# Substitutions in a nanobody against RelB

How can a nanobody grip a surface that mixes positive charge with oily patches? This site on the bacterial addiction module antitoxin RelB has helices bearing arginine and lysine next to strands bearing isoleucine and leucine, and burying a charge without a partner is costly. All structures and binding outcomes here are computed predictions, with no assay behind them.

Target sequence: MEVRYSIALHPSVHKEDLPKLDKMWRRKIRDSVRSKLTTAPELFGVPLRQTLGGLRKLRVGDYRVIYQIEKKVVQILIISHRSVVYKDILKRIH

Starting nanobody: QVQLVESGGGLVQVGGSLRLSCVVSGSDFSYADMGWYRQAPGKRREMVADIDSDDDTIYAGSVKGRFTISRDNAKKTSYLQMNNVKPEDTGVYYCRLSDWNDYWGQGTQVTVSS

In silico complex, binder last:
Amino acid sequence: MEVRYSIALHPSVHKEDLPKLDKMWRRKIRDSVRSKLTTAPELFGVPLRQTLGGLRKLRVGDYRVIYQIEKKVVQILIISHRSVVYKDILKRIH
Amino acid sequence: QVQLVESGGGLVQVGGSLRLSCVVSGSDFSYADMGWYRQAPGKRREMVADIDSDDDTIYAGSVKGRFTISRDNAKKTSYLQMNNVKPEDTGVYYCRLSDWNDYWGQGTQVTVSS
């Protein structure tokens, strides 16, 4: 697929989420985000409901990438383990 | 904003050597993949060499054994050492940085002459 979107990281993803990942998972998640969300972010991720409406989720192993599509930019809001991602995203956004 | 600045291009005799450098600013260089691509007139841009954040390398078959890619994370710099150059190595060489997005330099001309 042709690259059609750029990636932007919420500052907390860079400051909080990425440092918690070991290098192998950071690379796997980055590669999945690049291959899937720069080409077809509306196809590869699933929409979220209720208070998280308008956001989408991509699964990478036991990790979840929560993002929002704005024009030609995919805004990555959180990268977190599946066991805590919904609690953590609610705290990160209002 | 990410910027990539190539240098070291120029004229080199067949069988000679040349070292290209790419200095990167505005990125988390340590986790990025770096690469070198080239484009000859009338041809498509092709991969020459790639080096990931673990220093694992991949080379195009046409340059294996002659070119070496390396990186210096402290200087945020990628290098392409070109040895035993051939006329088909002539072209514009582009540095590539891949983190969450792809970034490209403006290119540096390499011309192999007899």

Numbering is sequential along each chain, without antibody conventions. Each variant is built on and compared with the running best, initially the starting nanobody.

## Asp54→Trp and Trp100→Asp

What happens when CDR2 and CDR3 trade an acid and an aromatic ring?

Predicted affinity decreases sharply, and both substitutions are dropped. Binder Asp54 originally pairs with target Lys23 and Arg27, while Trp100 fills a hydrophobic patch including target Ile7, Leu9 and Val33. The variant cannot be placed reliably; lost charge pairing and an acid in oily surroundings are both plausible causes.

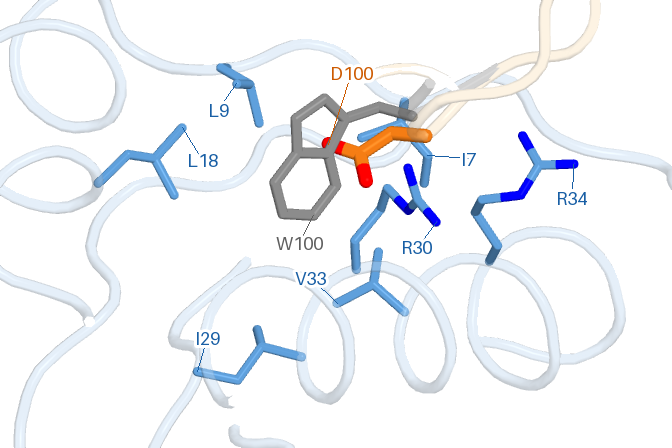
Trp100→Asp, overlaid on the earlier pose near target Ile7, Leu9 and Val33, with the old side chain gray, the new orange and the target blue. These views use one predicted model apiece and draw its polar contacts as dashes; the discussion ignores those that don't recur across predictions.

## Tyr31→Arg and Asn101→Leu

How do a charge in CDR1 and a hydrocarbon in CDR3 fare?

The variant is predicted to bind far worse and is discarded. Binder Tyr31 lies against target Arg26, and Asn101 hydrogen-bonds to the backbone of target Ile7. No dependable pose emerges, but arginine could repel Arg26, and leucine's side chain cannot hydrogen-bond.

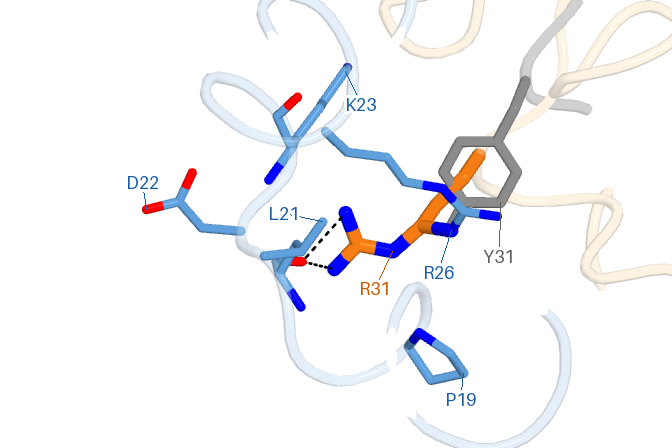
Tyr31→Arg near target Pro19, Lys23 and Arg26.

## Ser98→Tyr and Trp100→Tyr

What do two tyrosines in CDR3 do?

They are predicted to strengthen binding, and both enter the running best. Where binder Ser98 only grazes target Arg30 and Arg34, tyrosine rests against both and hydrogen-bonds to Arg34. Rings suit arginine's flat, charged end, which may explain the gain. The smaller Tyr100 keeps target Ile7, Leu9 and Val33 but releases Leu18 and Ile79. Elsewhere, binder Asp28 shifts from target Arg26 to His14, and Asp52 pairs with target Lys23.

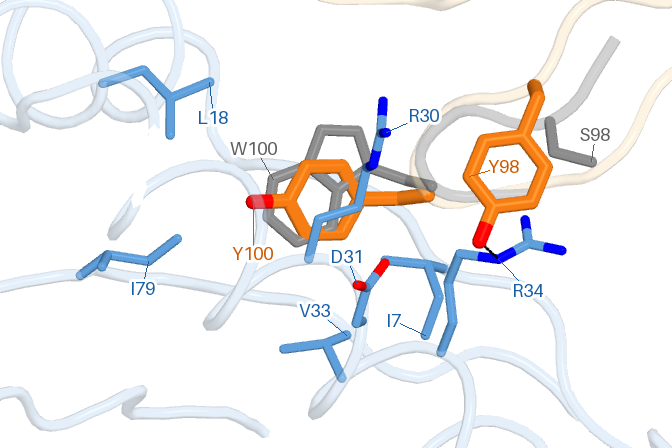
Ser98→Tyr and Trp100→Tyr near target Ile7, Arg30, Val33 and Arg34.

## Tyr31→Phe and Asp102→Glu

What comes of removing a hydroxyl and lengthening an acid?

Predicted binding is essentially unchanged, so neither is kept. Binder Phe31 retains tyrosine's contacts with target Leu18 and Arg26 and adds Pro19, suggesting that the hydroxyl is dispensable. Glu102 gives up aspartate's salt bridge to target Arg34, which also loses hydrogen bonds to binder Tyr98 and Asp99.

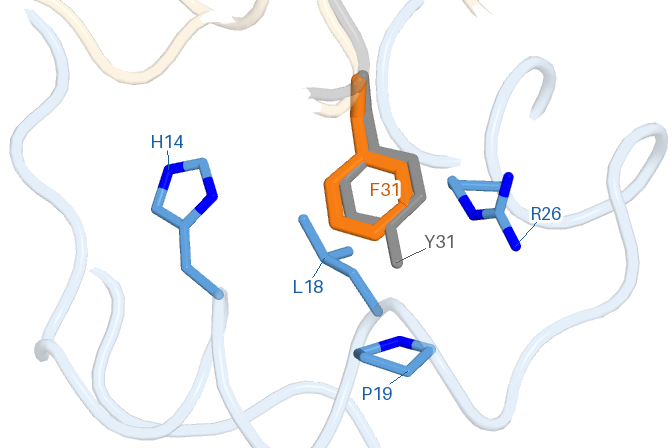
Tyr31→Phe beside target Leu18, Pro19 and Arg26.

## Tyr98→Asp and Tyr100→Phe

How does CDR3 respond when its tyrosines become an acid and a plain ring?

Predicted affinity stays about level, and the tyrosines remain. Binder Asp98 trades ring contact for a salt bridge with target Arg34, but sits near the like-charged target Asp31. Phe100 reaches more of the hydrophobic patch, regaining target Leu18 and Ile79. Gains and losses may cancel.

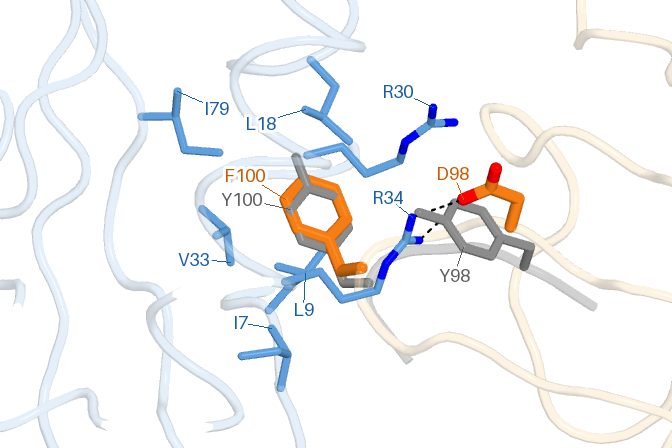
Tyr98→Asp and Tyr100→Phe near target Leu18, Arg34 and Ile79.

## Asp54→Tyr and Asp56→Tyr

What if two CDR2 acids become aromatic?

Predicted binding is reduced, and the pair is set aside. Both binder aspartates form salt bridges with target Lys23. Tyr54 still touches that lysine and hydrogen-bonds to target Arg26, while Tyr56 finds no lasting partner. Neutral rings apparently do not make up for the lost charges.

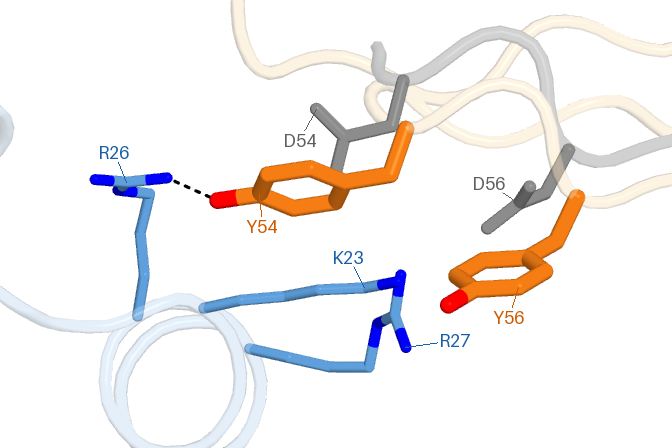
Asp54→Tyr and Asp56→Tyr near target Lys23, Arg26 and Arg27.

## Asp28→Thr and Asp102→Glu

How does the longer CDR3 acid fare alongside a CDR1 threonine?

Predicted affinity increases, and both are carried forward. Binder Thr28 touches target His14, as aspartate does. Glu102 again forfeits the salt bridge to target Arg34, but binder Arg96 also moves away from that arginine, possibly easing repulsion. Since Glu102 brings no net gain alongside Phe31, threonine may contribute, though neither substitution is isolated.

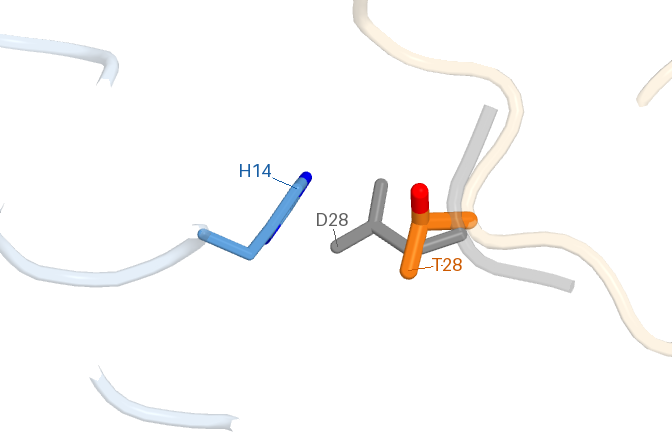
Asp28→Thr beside target His14.

## Tyr31→Gln and Tyr98→Leu

What happens with nonaromatic side chains at these two positions?

This pair is predicted to weaken binding and is dropped. Binder Tyr31 spreads across target His14, Leu18 and Arg26, whereas glutamine only hydrogen-bonds to His14. Leu98 still meets target Arg30 and Arg34 but lacks the hydrogen bond Tyr98 now makes to target Asp31. Either loss could matter.

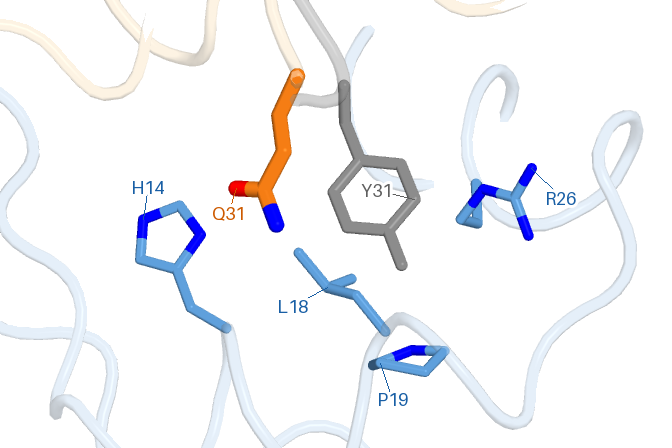
Tyr31→Gln near target His14, Leu18, Pro19 and Arg26.

## Asn101→Gly

What does removing this CDR3 side chain do?

Predicted affinity decreases steeply, so asparagine stays. Binder Asn101 nestles against target Ile7 and hydrogen-bonds to its backbone; with glycine, no trustworthy complex is found. This lone substitution suggests that the amide anchors the loop to the strand, although glycine's flexibility could also unsettle the loop.

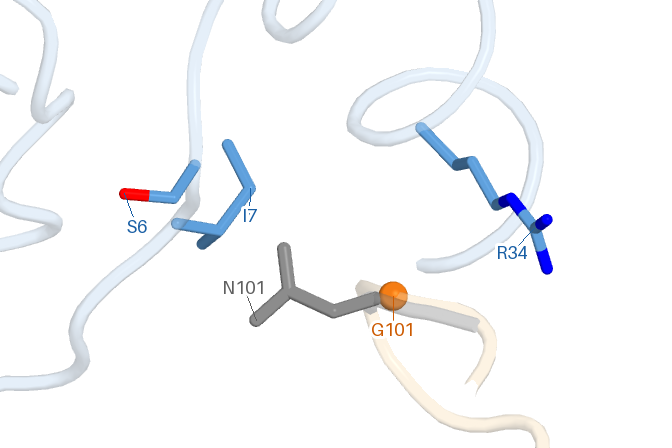
Asn101→Gly near target Ser6, Ile7 and Arg34.

## Tyr98→Trp and Glu102→Trp

How do two larger rings fare in CDR3?

The variant is predicted to bind much worse and is not kept. Both binder tryptophans lean on target Arg34, which Glu102 only brushes, but position 98 loses target Arg30 and Asp31. Binder Asp54 also loses its salt bridge to target Lys23, so the bulk may shift the whole nanobody.

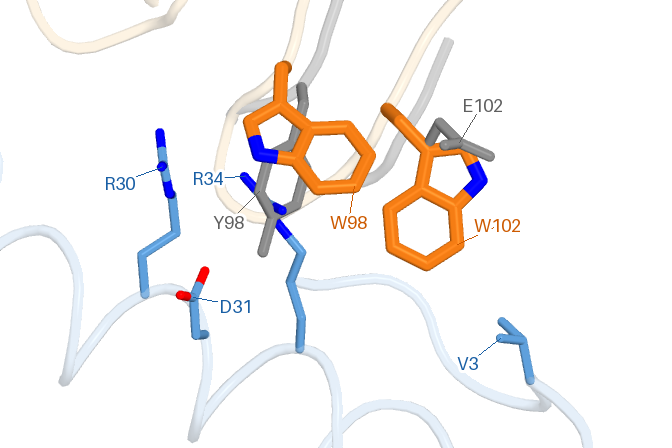
Tyr98→Trp and Glu102→Trp near target Arg30, Asp31 and Arg34.

## Asp56→Met and Tyr100→Leu

What do flexible hydrophobic side chains do here?

Predicted binding is greatly reduced, and both are discarded. Binder Asp56 pairs with target Lys23, and Tyr100 covers target Ile7, Leu9, Arg30 and Val33. The variant's placement is too uncertain to read, but methionine cannot form a salt bridge, and leucine may be too small for the patch.

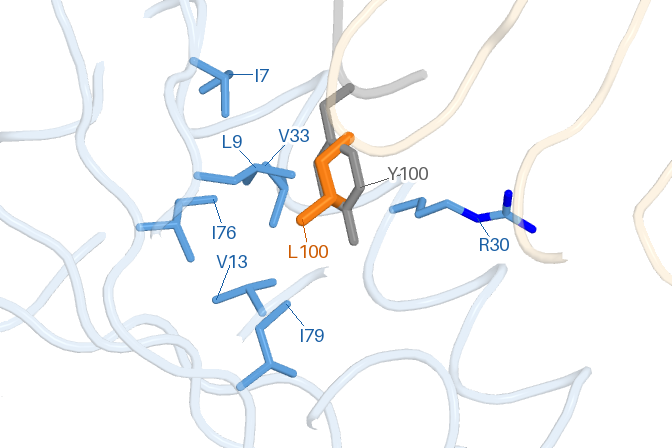
Tyr100→Leu near target Ile7, Leu9, Arg30 and Val33.

## Asp99→His

What follows when this CDR3 acid becomes histidine?

The variant is predicted to bind better and becomes the running best. Binder Asp99 only skims target Arg30; histidine also lightly reaches target Leu9 and Leu18. A mostly neutral ring may suit this oily edge better than a charge, though such faint contacts explain little.

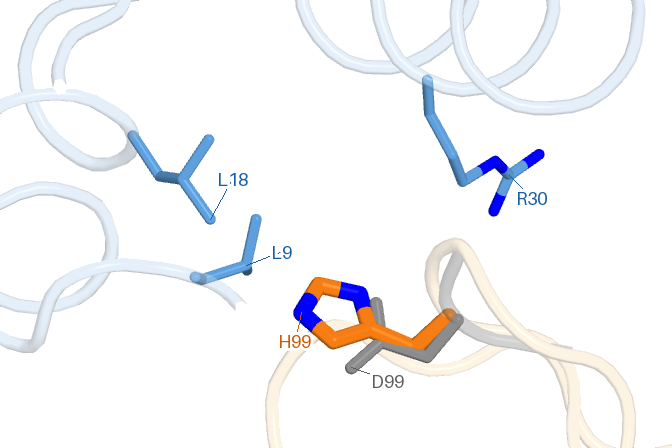
Asp99→His near target Leu9, Leu18 and Arg30.

## His99→Asn and Glu102→Asp

How does CDR3 fare with two smaller polar side chains?

Predicted affinity decreases greatly, and neither is retained. Binder Asn99 leaves the target's leucines and makes a backbone hydrogen bond to target Arg34, while Tyr100 loses its own. Asp102 does not restore the earlier salt bridge, and binder Arg96 again approaches Arg34. The loop seems to settle less favorably.

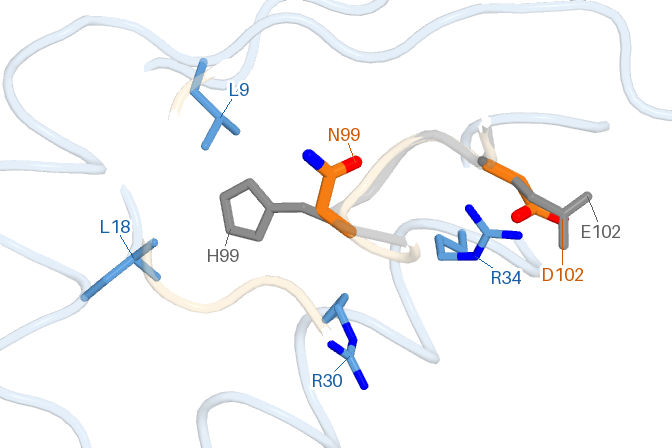
His99→Asn and Glu102→Asp near target Leu9, Leu18, Arg30 and Arg34.

## Tyr31→Arg and Asn101→Asp

What if the CDR1 arginine is paired with a CDR3 acid?

Together they are predicted to weaken binding severely and are dropped. No credible pose results. Arginine removes the binder's ring from target His14, Leu18 and Arg26, and aspartate lacks the amide hydrogens that binder Asn101 can offer the backbone of target Ile7. Their separate effects remain unknown.

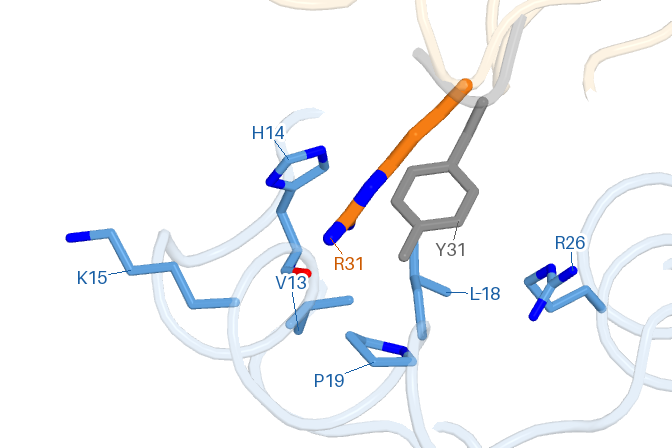
Tyr31→Arg, overlaid on the earlier pose near target His14, Leu18 and Arg26.

## Ser30→Arg and Ile58→Lys

What do added positive charges in CDR1 and CDR2 do?

Predicted binding is improved, and both join the running best. Like serine, the binder's Arg30 only brushes target His14, and position 58 stays clear of the target. Binder His99 settles against target Leu9, while Asp54 loses its salt bridge to target Lys23. These contacts do not clearly explain the gain.

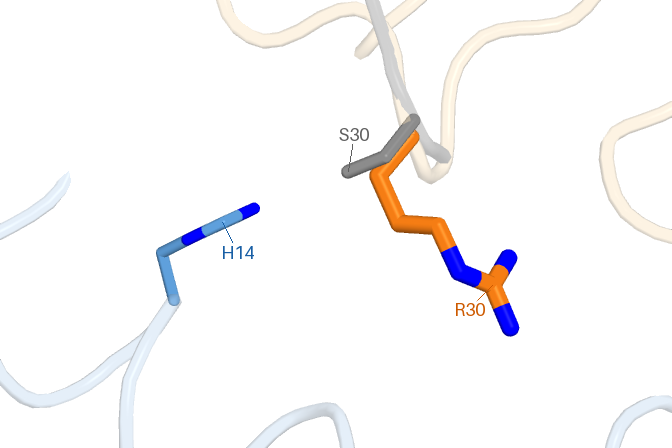
Ser30→Arg beside target His14.

## Ser53→Gly and Asp55→Ser

What comes of trimming two CDR2 side chains?

Predicted affinity increases, and both are carried forward. Binder Ser53 has only a glancing contact with target Arg26, and neither new residue consistently touches the target. Binder Asp54 slips off target Lys23. Any benefit is probably indirect, perhaps through loop shape.

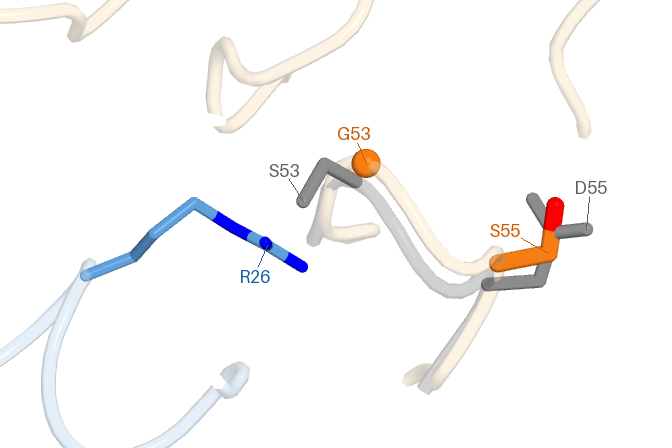
Ser53→Gly and Asp55→Ser near target Arg26.

## Thr28→Ile and Tyr98→Asp

How does the CDR3 aspartate fare alongside a CDR1 isoleucine?

The variant is predicted to bind far worse, leaving the running best unchanged. Binder Ile28 loses threonine's contact with target His14. Asp98 forms salt bridges with target Arg30 and Arg34 but gives up the hydrogen bond to target Asp31, and binder Arg96 nears Arg34. Since Asp98 is tolerated alongside Phe100, it cannot simply be blamed.

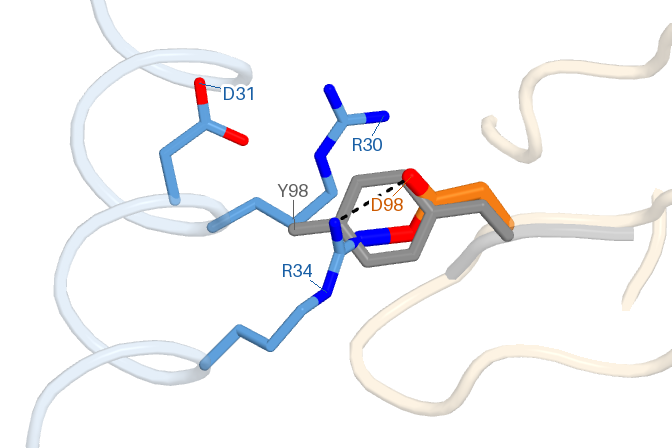
Tyr98→Asp near target Arg30, Asp31 and Arg34.

## The resulting design

Which design is best overall?

It carries Asp28→Thr, Ser30→Arg, Ser53→Gly, Asp55→Ser, Ile58→Lys, Ser98→Tyr, Asp99→His, Trp100→Tyr and Asp102→Glu. It is predicted to bind far better than the starting nanobody, with a confidently modelled interface.

Final nanobody: QVQLVESGGGLVQVGGSLRLSCVVSGSTFRYADMGWYRQAPGKRREMVADIDGDSDTKYAGSVKGRFTISRDNAKKTSYLQMNNVKPEDTGVYYCRLYHYNEYWGQGTQVTVSS

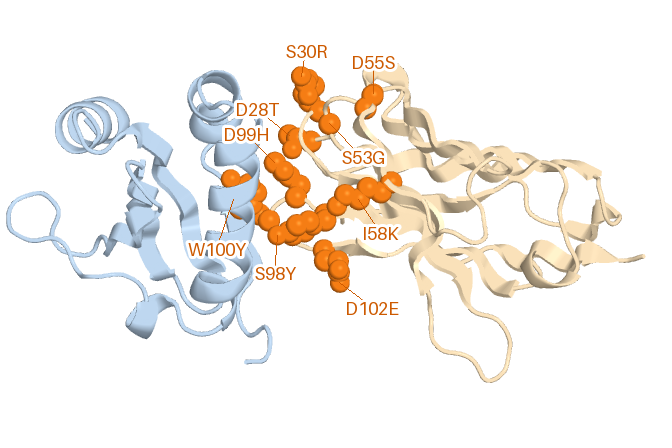
The final complex, with the target pale blue, the binder pale orange and side chains that differ from the start as orange spheres.

What does this target want from a binder?

The predictions favor an aromatic ring at binder position 100 over target Ile7, Leu9 and Val33, with Asn101 hydrogen-bonding to the strand's backbone and histidine preferred to aspartate at 99. They favor another ring at binder position 31 against target Leu18 and Arg26, Thr28 beside target His14, and Tyr98 spanning target Arg30, Asp31 and Arg34. Acids complete the modelled interface: binder Asp33 pairs with target Arg30, Asp52 and Asp56 with Lys23, and Asp54 with Arg26.

The predictions disfavor replacing Asn101. More tentatively, since these substitutions come in pairs, they disfavor losing the ring at binder position 31 or 100, neutralizing Asp54 or Asp56, and crowding 98 and 102 with tryptophan. Extra salt bridges alone do not guarantee higher predicted affinity.